# Side-chain swaps in a minibinder against an AraC/XylS-type protein

The target is an HTH araC/xylS-type domain-containing protein from Halioglobus sp. HI00S01.

Target sequence: MPNKPYFPPASTISIRGYVVRMATITITMHDGLAGANPYTFQVRAMLAGAPNLSAVTYDRVCEALRESERSLRRRLDEEGAKFRDLLRDERRRRCLDYLFQAAHNRASSDTDAARATGFSDRRSFARWFRTEFGLPWTDRAKVMHPRGRRAA

Starting binder: MKLFTVESETATIFAALKDSGELNAHIFLKRPIRPRPLSRRIFERNGYEIVVERMEDYYHARARVKSVEEAEEVLVAIALIAAELLEEELEAEQ

Backbone model:
Amino acid sequence: MPNKPYFPPASTISIRGYVVRMATITITMHDGLAGANPYTFQVRAMLAGAPNLSAVTYDRVCEALRESERSLRRRLDEEGAKFRDLLRDERRRRCLDYLFQAAHNRASSDTDAARATGFSDRRSFARWFRTEFGLPWTDRAKVMHPRGRRAA
Amino acid sequence: MKLFTVESETATIFAALKDSGELNAHIFLKRPIRPRPLSRRIFERNGYEIVVERMEDYYHARARVKSVEEAEEVLVAIALIAAELLEEELEAEQ
């Protein structure tokens, strides 16, 4: 049950490229069935773009989308999503991204991982990591191995 | 609702075009922005009025358009505005 990327499936993406003033601008339209979950998409996009996940709260997301808290909850429920789960997904994605990048550089630290995933301190991050991945931070290399599917 | 992702060297932008013609875009500069007072500015580009608000962690842009083609034109303009905003953010750090 691998996690889907926070982007819509590739089969629904339209891509166009524009070159203006020595800059390349790429516009991707997520049309057709990709628009079935528009509120989930917007929340995931805001989470993915936020520089600091610790500062992202439900009320701030509501404000940005111009929705009341009750309205956004209803919209997400209709799409089968919960804000808490979307935030958790992004935190996991950032953690895995950090570990993947750090493996290439042979330098990883719980302080840097904590910052990347939106924790204010290493101890909170370590507790979260153990809960989320089922193993302590010192065993983080095991997270980089795909589960049993690698034997295929 | 139509959803867009816009990528440039200066920003990643997520936008939604409602059936009503309202286009909303969230602009994430590829440079952290410092907390500063919220502000609101109006840009006019290629005959479109684009309202841009500086938020705590990003910028929000909105405009009214009549079609996907117009939305794409406005999104190009928004990407160029994002480059201007990035330059302003860099100067403000000096």

Every structure and effect described here comes from computational prediction of the interface, not from measurement.

## Thr5→His

Thr5, in the binder's first strand, pairs its backbone with target Thr28 and hydrogen-bonds to target His30. The predicted binding verdict for Thr5→His is plainly worse.

The mutant has no reliable pose. Threonine branches at its beta carbon, which suits strands, so histidine may sacrifice both that preference and the bond to His30. The starting binder remains the working design.

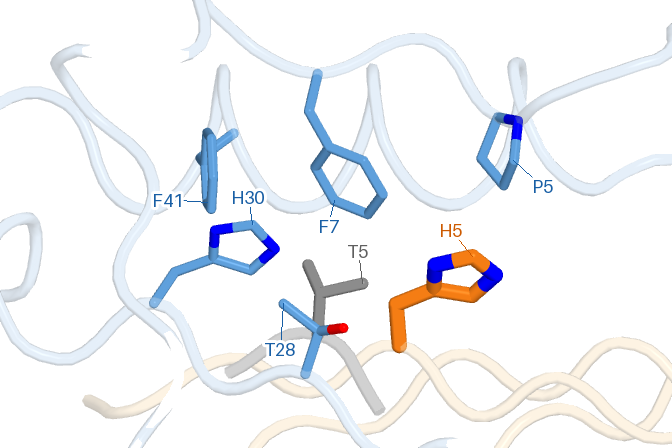
Thr5→His near target Thr28, His30 and Phe41, with the old side chain gray, the new one orange and target residues blue. Here and below, any dashes link polar atoms that lie close in one sampled model; the text follows the consensus of the predictions, so the two can differ.

## His60→Tyr

His60, in the binder's sixth strand, only grazes target Ala64 and Arg66. Once tyrosine is introduced, the interaction is predicted to strengthen greatly.

Tyr60 packs against Arg66, and binder Arg62 no longer sits close to that like charge. An aromatic face is a good partner for arginine, which probably helps outweigh two losses: binder Asp57's salt bridge to target Arg60 and binder Val68's contact with target Met29. Tyr60 joins the working design.

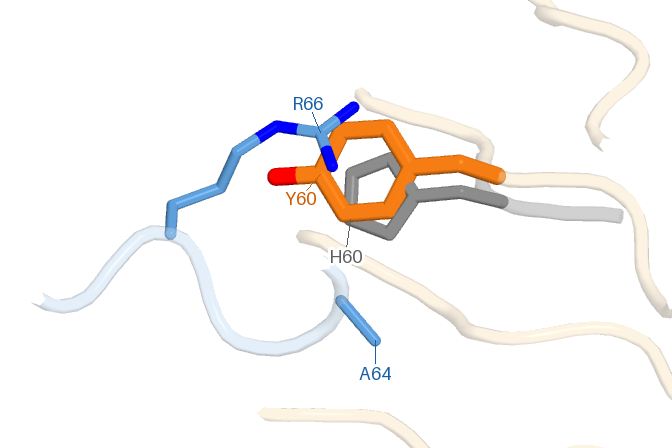
His60→Tyr beside target Ala64 and Arg66.

## Phe14→Met

Phe14, in the binder's second strand, rests on Ala45 in a target helix. With methionine here, computed binding is far weaker than for the working design.

No dependable pose emerges. Methionine is also hydrophobic, so the likely loss is the broad, rigid ring, which can cover a small residue like alanine. Phe14 stays.

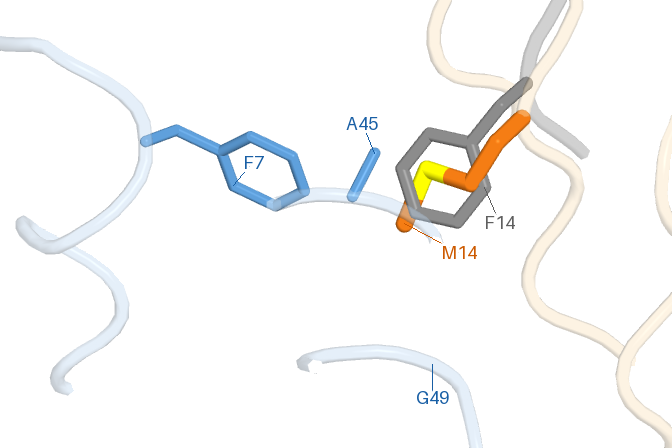
Phe14→Met near target Phe7, Ala45 and Gly49.

## Thr5→Gln + Glu7→Gln + Glu72→Leu + Leu80→Met

In the binder's first strand, Thr5 engages target Thr28 and His30, and Glu7 pairs its backbone with target Thr26. In the binder's helix, Glu72 forms a salt bridge with target Arg16, and Leu80 lies against target Val20 and Ile25. The modelled verdict on binding is much worse.

The complex cannot be placed with confidence. Losing Thr5 is a suspect, given the histidine result, but these swaps cannot be judged separately. None is kept.

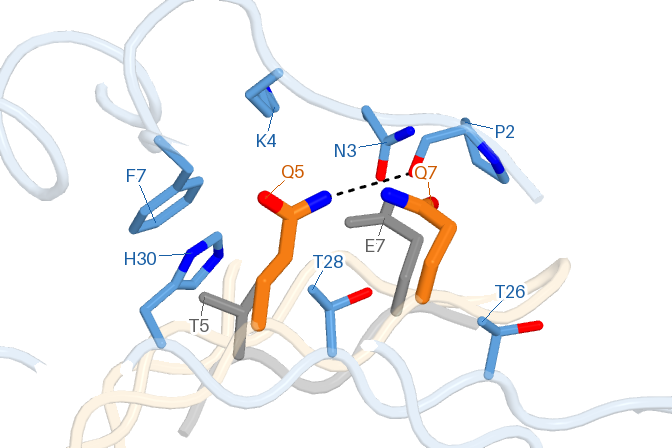
Thr5→Gln + Glu7→Gln near target Thr26, Thr28 and His30.

## Glu72→Ile

Glu72, in the binder's helix, packs against target Arg16 and pairs with its charge. After the swap to isoleucine, the predicted interaction persists essentially unaltered.

Ile72 gives up the salt bridge and just brushes target Ile27. The bridge therefore seems to contribute little, as is common for charge pairs that water can compete for. The working design keeps Glu72.

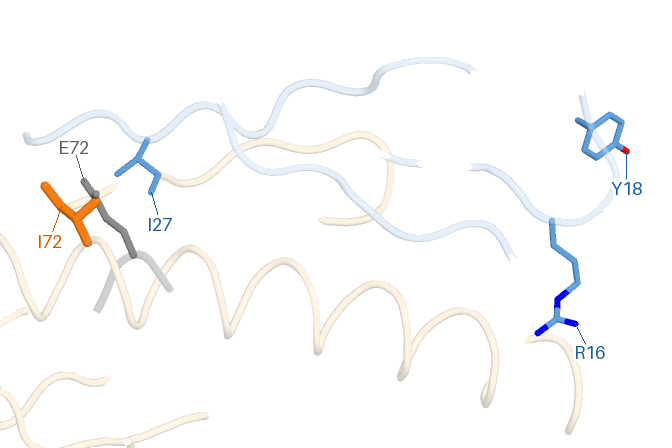
Glu72→Ile near target Arg16, Tyr18 and Ile27.

## Asp57→Val

Asp57 lies in a binder loop, against target Pro51. For Asp57→Val, the computed binding call is far below the working design.

Val57 makes only glancing contact with target Pro51 and Ala55. Binder Phe28 gains contact with target Ala50, but binder Arg62 again approaches target Arg66. Aspartate often stabilizes turns that valine fits poorly, so the loop's shape may suffer. Asp57 stays.

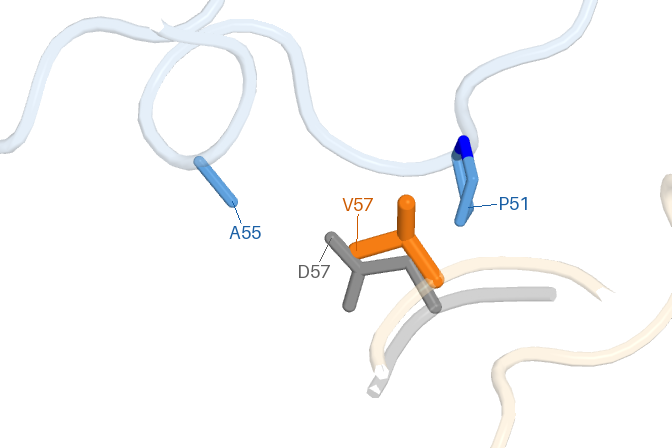
Asp57→Val beside target Pro51 and Ala55.

## Tyr60→Leu

Tyr60, in the binder's sixth strand, lies against target Arg66. The predicted verdict for leucine here is a large loss of binding.

Leu60 scarcely reaches target Ala64, the packing on Arg66 disappears, and binder Arg62 is back near that arginine. Since both histidine and leucine trail tyrosine, the position appears to need a large ring that reaches Arg66. Tyr60 is retained.

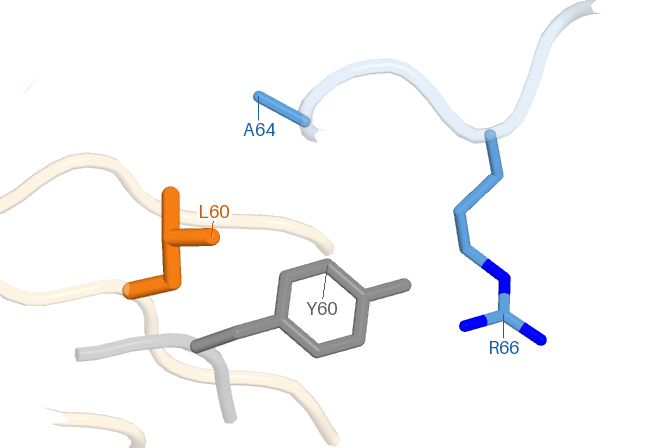
Tyr60→Leu beside target Ala64 and Arg66.

## Glu9→Leu

Glu9, in the loop after the binder's first strand, makes slight contact with target Thr24. Once leucine is introduced, the modelled interaction plainly strengthens.

Leu9 only skims target Met22 and Thr24. Elsewhere, binder Met1 gains contact with target Pro38, while binder His26 stops packing on target Ala64. A nonpolar side chain may suit the neighborhood of Met22, but these contacts do not clearly explain the gain. Leu9 enters the working design.

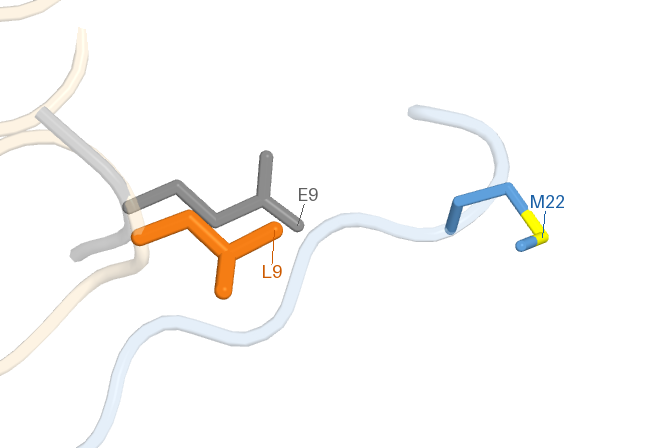
Glu9→Leu near target Met22.

## Leu3→Val

Leu3, in the binder's first strand, pairs its backbone with target His30 and packs against His30, Pro38, Phe41 and Gln42. With valine, the predicted binding call is level with the working design.

Val3 keeps all of these except Gln42. Binder Phe14 picks up target Phe41, and binder Tyr58 picks up target Met46. A smaller hydrophobic residue apparently fills the site well enough, but the swap is not adopted here.

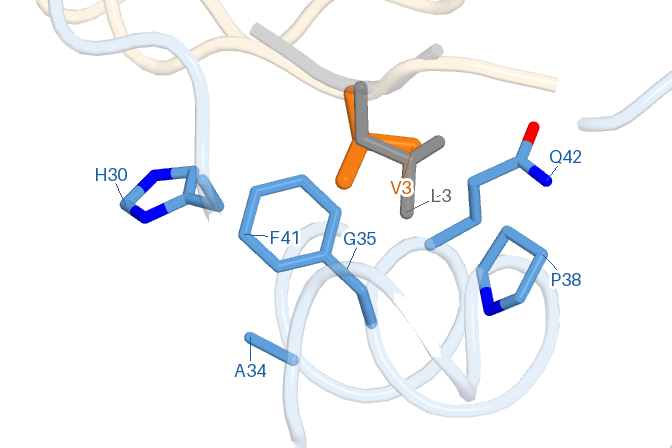
Leu3→Val among target His30, Pro38, Phe41 and Gln42.

## Leu3→Asp + Asn46→Thr + Tyr58→Leu + Tyr60→Trp

Binder Leu3 fills the site around target His30 and Phe41, while Asn46, in a loop, has no lasting target contact. Loop residue Tyr58 rests on target Ala64, and strand residue Tyr60 on target Arg66. The computed binding verdict is far worse.

No trustworthy pose results. Putting a charge into Leu3's largely nonpolar site is plausibly costly, but both tyrosines change too, so the cause is unresolved. The whole set is dropped.

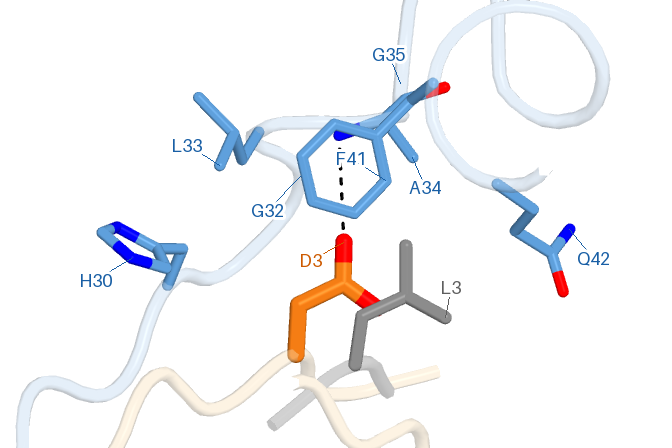
Leu3→Asp near target His30, Phe41 and Gln42.

## Phe28→Gln + Glu56→Trp + Asp57→Val + Val76→Tyr

Phe28, in the binder's third strand, covers target Met46 and Gly49. In a binder loop, Glu56 forms a salt bridge with target Arg60 and Asp57 touches target Pro51, while helix residue Val76 meets target Tyr18. Once these swaps are introduced, the interaction is expected to weaken sharply.

The binder shifts. Gln28 hydrogen-bonds to the target backbone at Met46 and Ala50, Trp56 lies on Arg60, Val57 grazes Ala55, and Tyr76 meets Ile25. Binder His26, Tyr58 and Tyr60 lose their holds on target Ala64 and Arg66, and binder Arg62 nears Arg66. Asp57→Val was very damaging alone and could account for the result, leaving the other swaps unjudged. None carries forward.

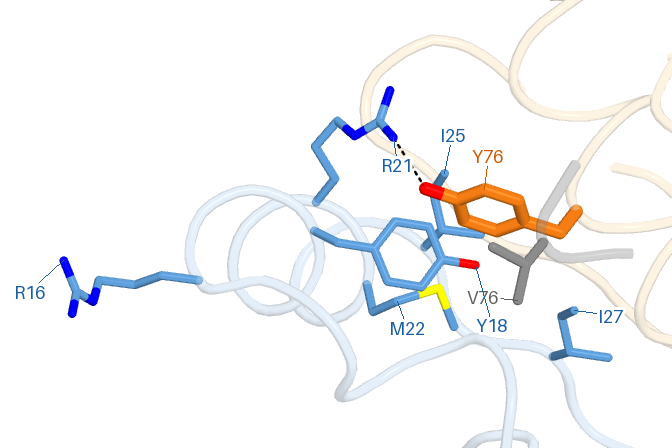
Val76→Tyr near target Tyr18, Ile25 and Ile27.

## Leu3→Thr + Leu9→Glu + Leu80→Glu + Leu86→Ala

Binder Leu3 occupies the site by target His30 and Phe41, and loop residue Leu9 skims target Met22 and Thr24. In the binder's helix, Leu80 contacts target Ile25, while Leu86 has no steady partner. Predicted binding falls plainly below the working design.

The pose moves. Thr3 keeps its backbone pairing, packs on target Leu33 and Phe41, and hydrogen-bonds to target Gly32 and Asn37. Glu80 meets target Val20, while Glu9 and Ala86 have no stable contacts. Despite a new salt bridge from binder Lys2 to target Asp31, binder Met1 leaves target Pro38 and Tyr39, and Thr5 loses its bond to target His30. Reversing the helpful Glu9→Leu probably contributes to the decline. The working design is unchanged.

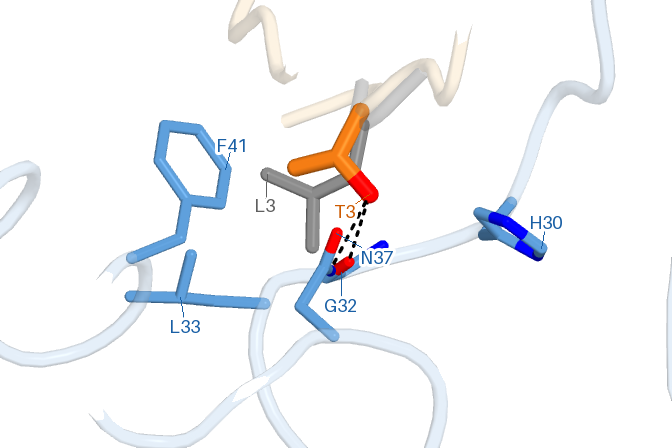
Leu3→Thr near target His30, Gly32, Leu33, Asn37 and Phe41, with the old binder laid onto the new pose.

## Val76→Ala

Val76, in the binder's helix, sits against target Tyr18. The modelled binding verdict for alanine is steady.

Ala76 still reaches Tyr18, and binder Leu9 gains contact with target Ala23. Valine's extra bulk seems unnecessary, but with no clear gain the working design keeps it.

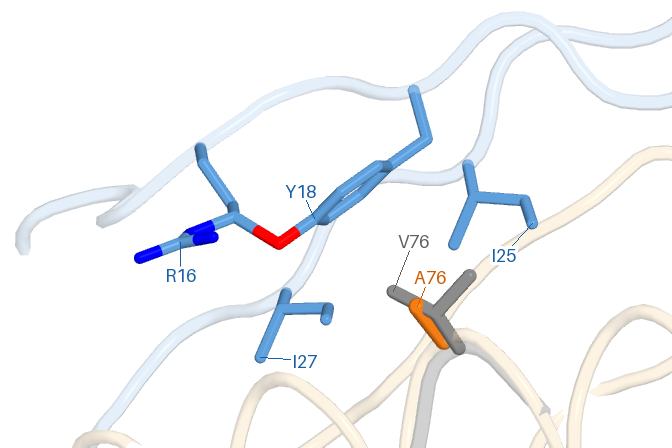
Val76→Ala near target Tyr18, Ile25 and Ile27.

## Leu3→Val + Phe14→Tyr + Met55→Glu + Val76→Thr

In the binder's strands, Leu3 contacts target His30, Pro38, Phe41 and Gln42, and Phe14 contacts target Pro5 and Ala45. Loop residue Met55 has no consistent partner, and helix residue Val76 touches target Tyr18. Once these swaps are introduced, the predicted interaction plainly strengthens.

Val3 again gives up only Gln42, and Tyr14 lies across target Phe41 and Ala45. Glu55 forms a salt bridge with target Arg66, while Thr76 lightly touches target Ile25 and Ile27. Binder Lys2, Phe4 and Tyr58 gain packing on target Met29, Thr28 and Met46, respectively. Leu3→Val was neutral alone, so the new charge pair and Tyr14 are plausible contributors, though neither is isolated. All four swaps join the working design.

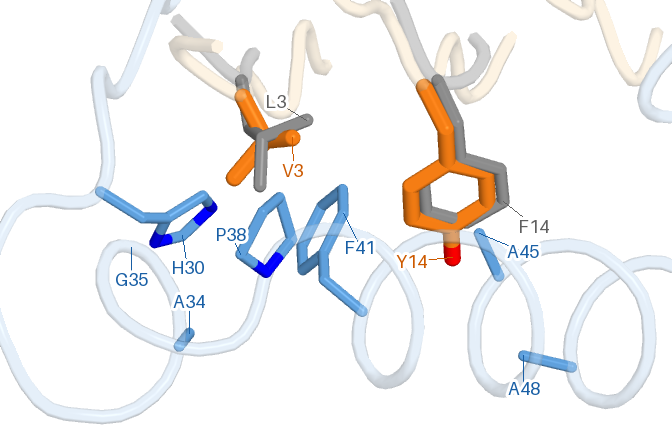
Leu3→Val + Phe14→Tyr near target His30, Pro38, Phe41 and Ala45.

## Tyr58→Lys

Tyr58, in a binder loop, packs against target Met46 and Ala64. With lysine, the computed binding call is far weaker than for the working design.

Lys58 finds no stable partner, and the binder shifts. Its His26 loses the hydrogen bond to target Ala64, Phe28 leaves target Met46, and Glu55 parts from target Arg66 as binder Arg62 draws near. The ring probably anchors this region, and a positive charge may be unwelcome near the target's arginines. Tyr58 stays.

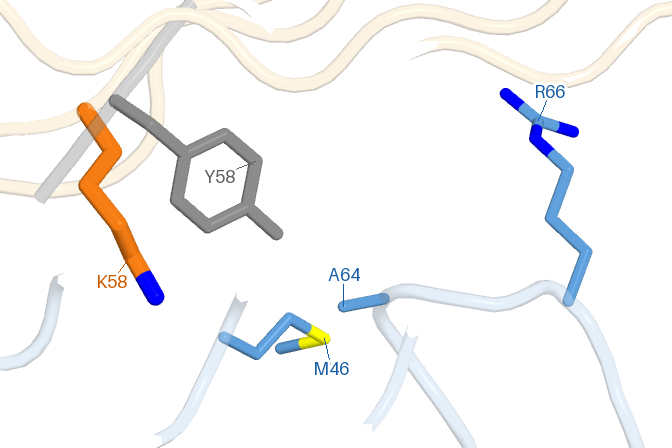
Tyr58→Lys near target Met46, Ala64 and Arg66.

## The final design

The best design carries Leu3→Val + Glu9→Leu + Phe14→Tyr + Met55→Glu + His60→Tyr + Val76→Thr. Its modelled interface is confident, and it is predicted to bind far better than the starting binder.

Final binder: MKVFTVESLTATIYAALKDSGELNAHIFLKRPIRPRPLSRRIFERNGYEIVVEREEDYYYARARVKSVEEAEEVLTAIALIAAELLEEELEAEQ

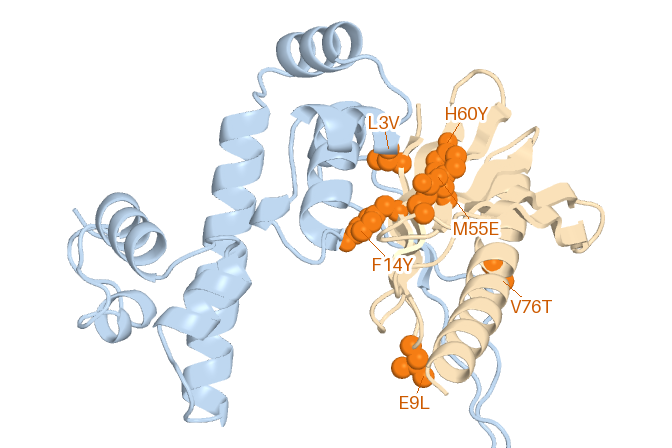
The final complex, with the target pale blue, the binder pale orange and side chains that differ from the start as orange spheres.

## What this target wants from a binder

The predictions favor a binder strand that pairs, through positions 3, 5 and 7, with target His30, Thr28 and Thr26. They favor leucine or valine at 3 and threonine at 5. Leucine is preferred to glutamate at 9, for unclear reasons.

Over the target surface from Phe41 to Gly49, the models favor aromatic rings: phenylalanine or tyrosine at binder position 14, and tyrosine at 58. Binder His26 and Phe28 also cover target Met46, though neither is tested alone.

Around target Arg60 and Arg66, the favored arrangement is binder Tyr60 against Arg66, Asp57 in the loop, and acidic partners at 53, 55 and 56, whose individual value is unknown. The binder's helix covers target Ile25, Ile27 and Met29, and it tolerates isoleucine at 72 or alanine at 76.

The predictions argue against histidine at 5, valine at 57, and trading the rings at 14, 58 or 60 for methionine, lysine or leucine, respectively. They also disfavor arrangements that bring binder Arg62 close to target Arg66, a pairing of like charges that accompanies several large predicted losses of binding.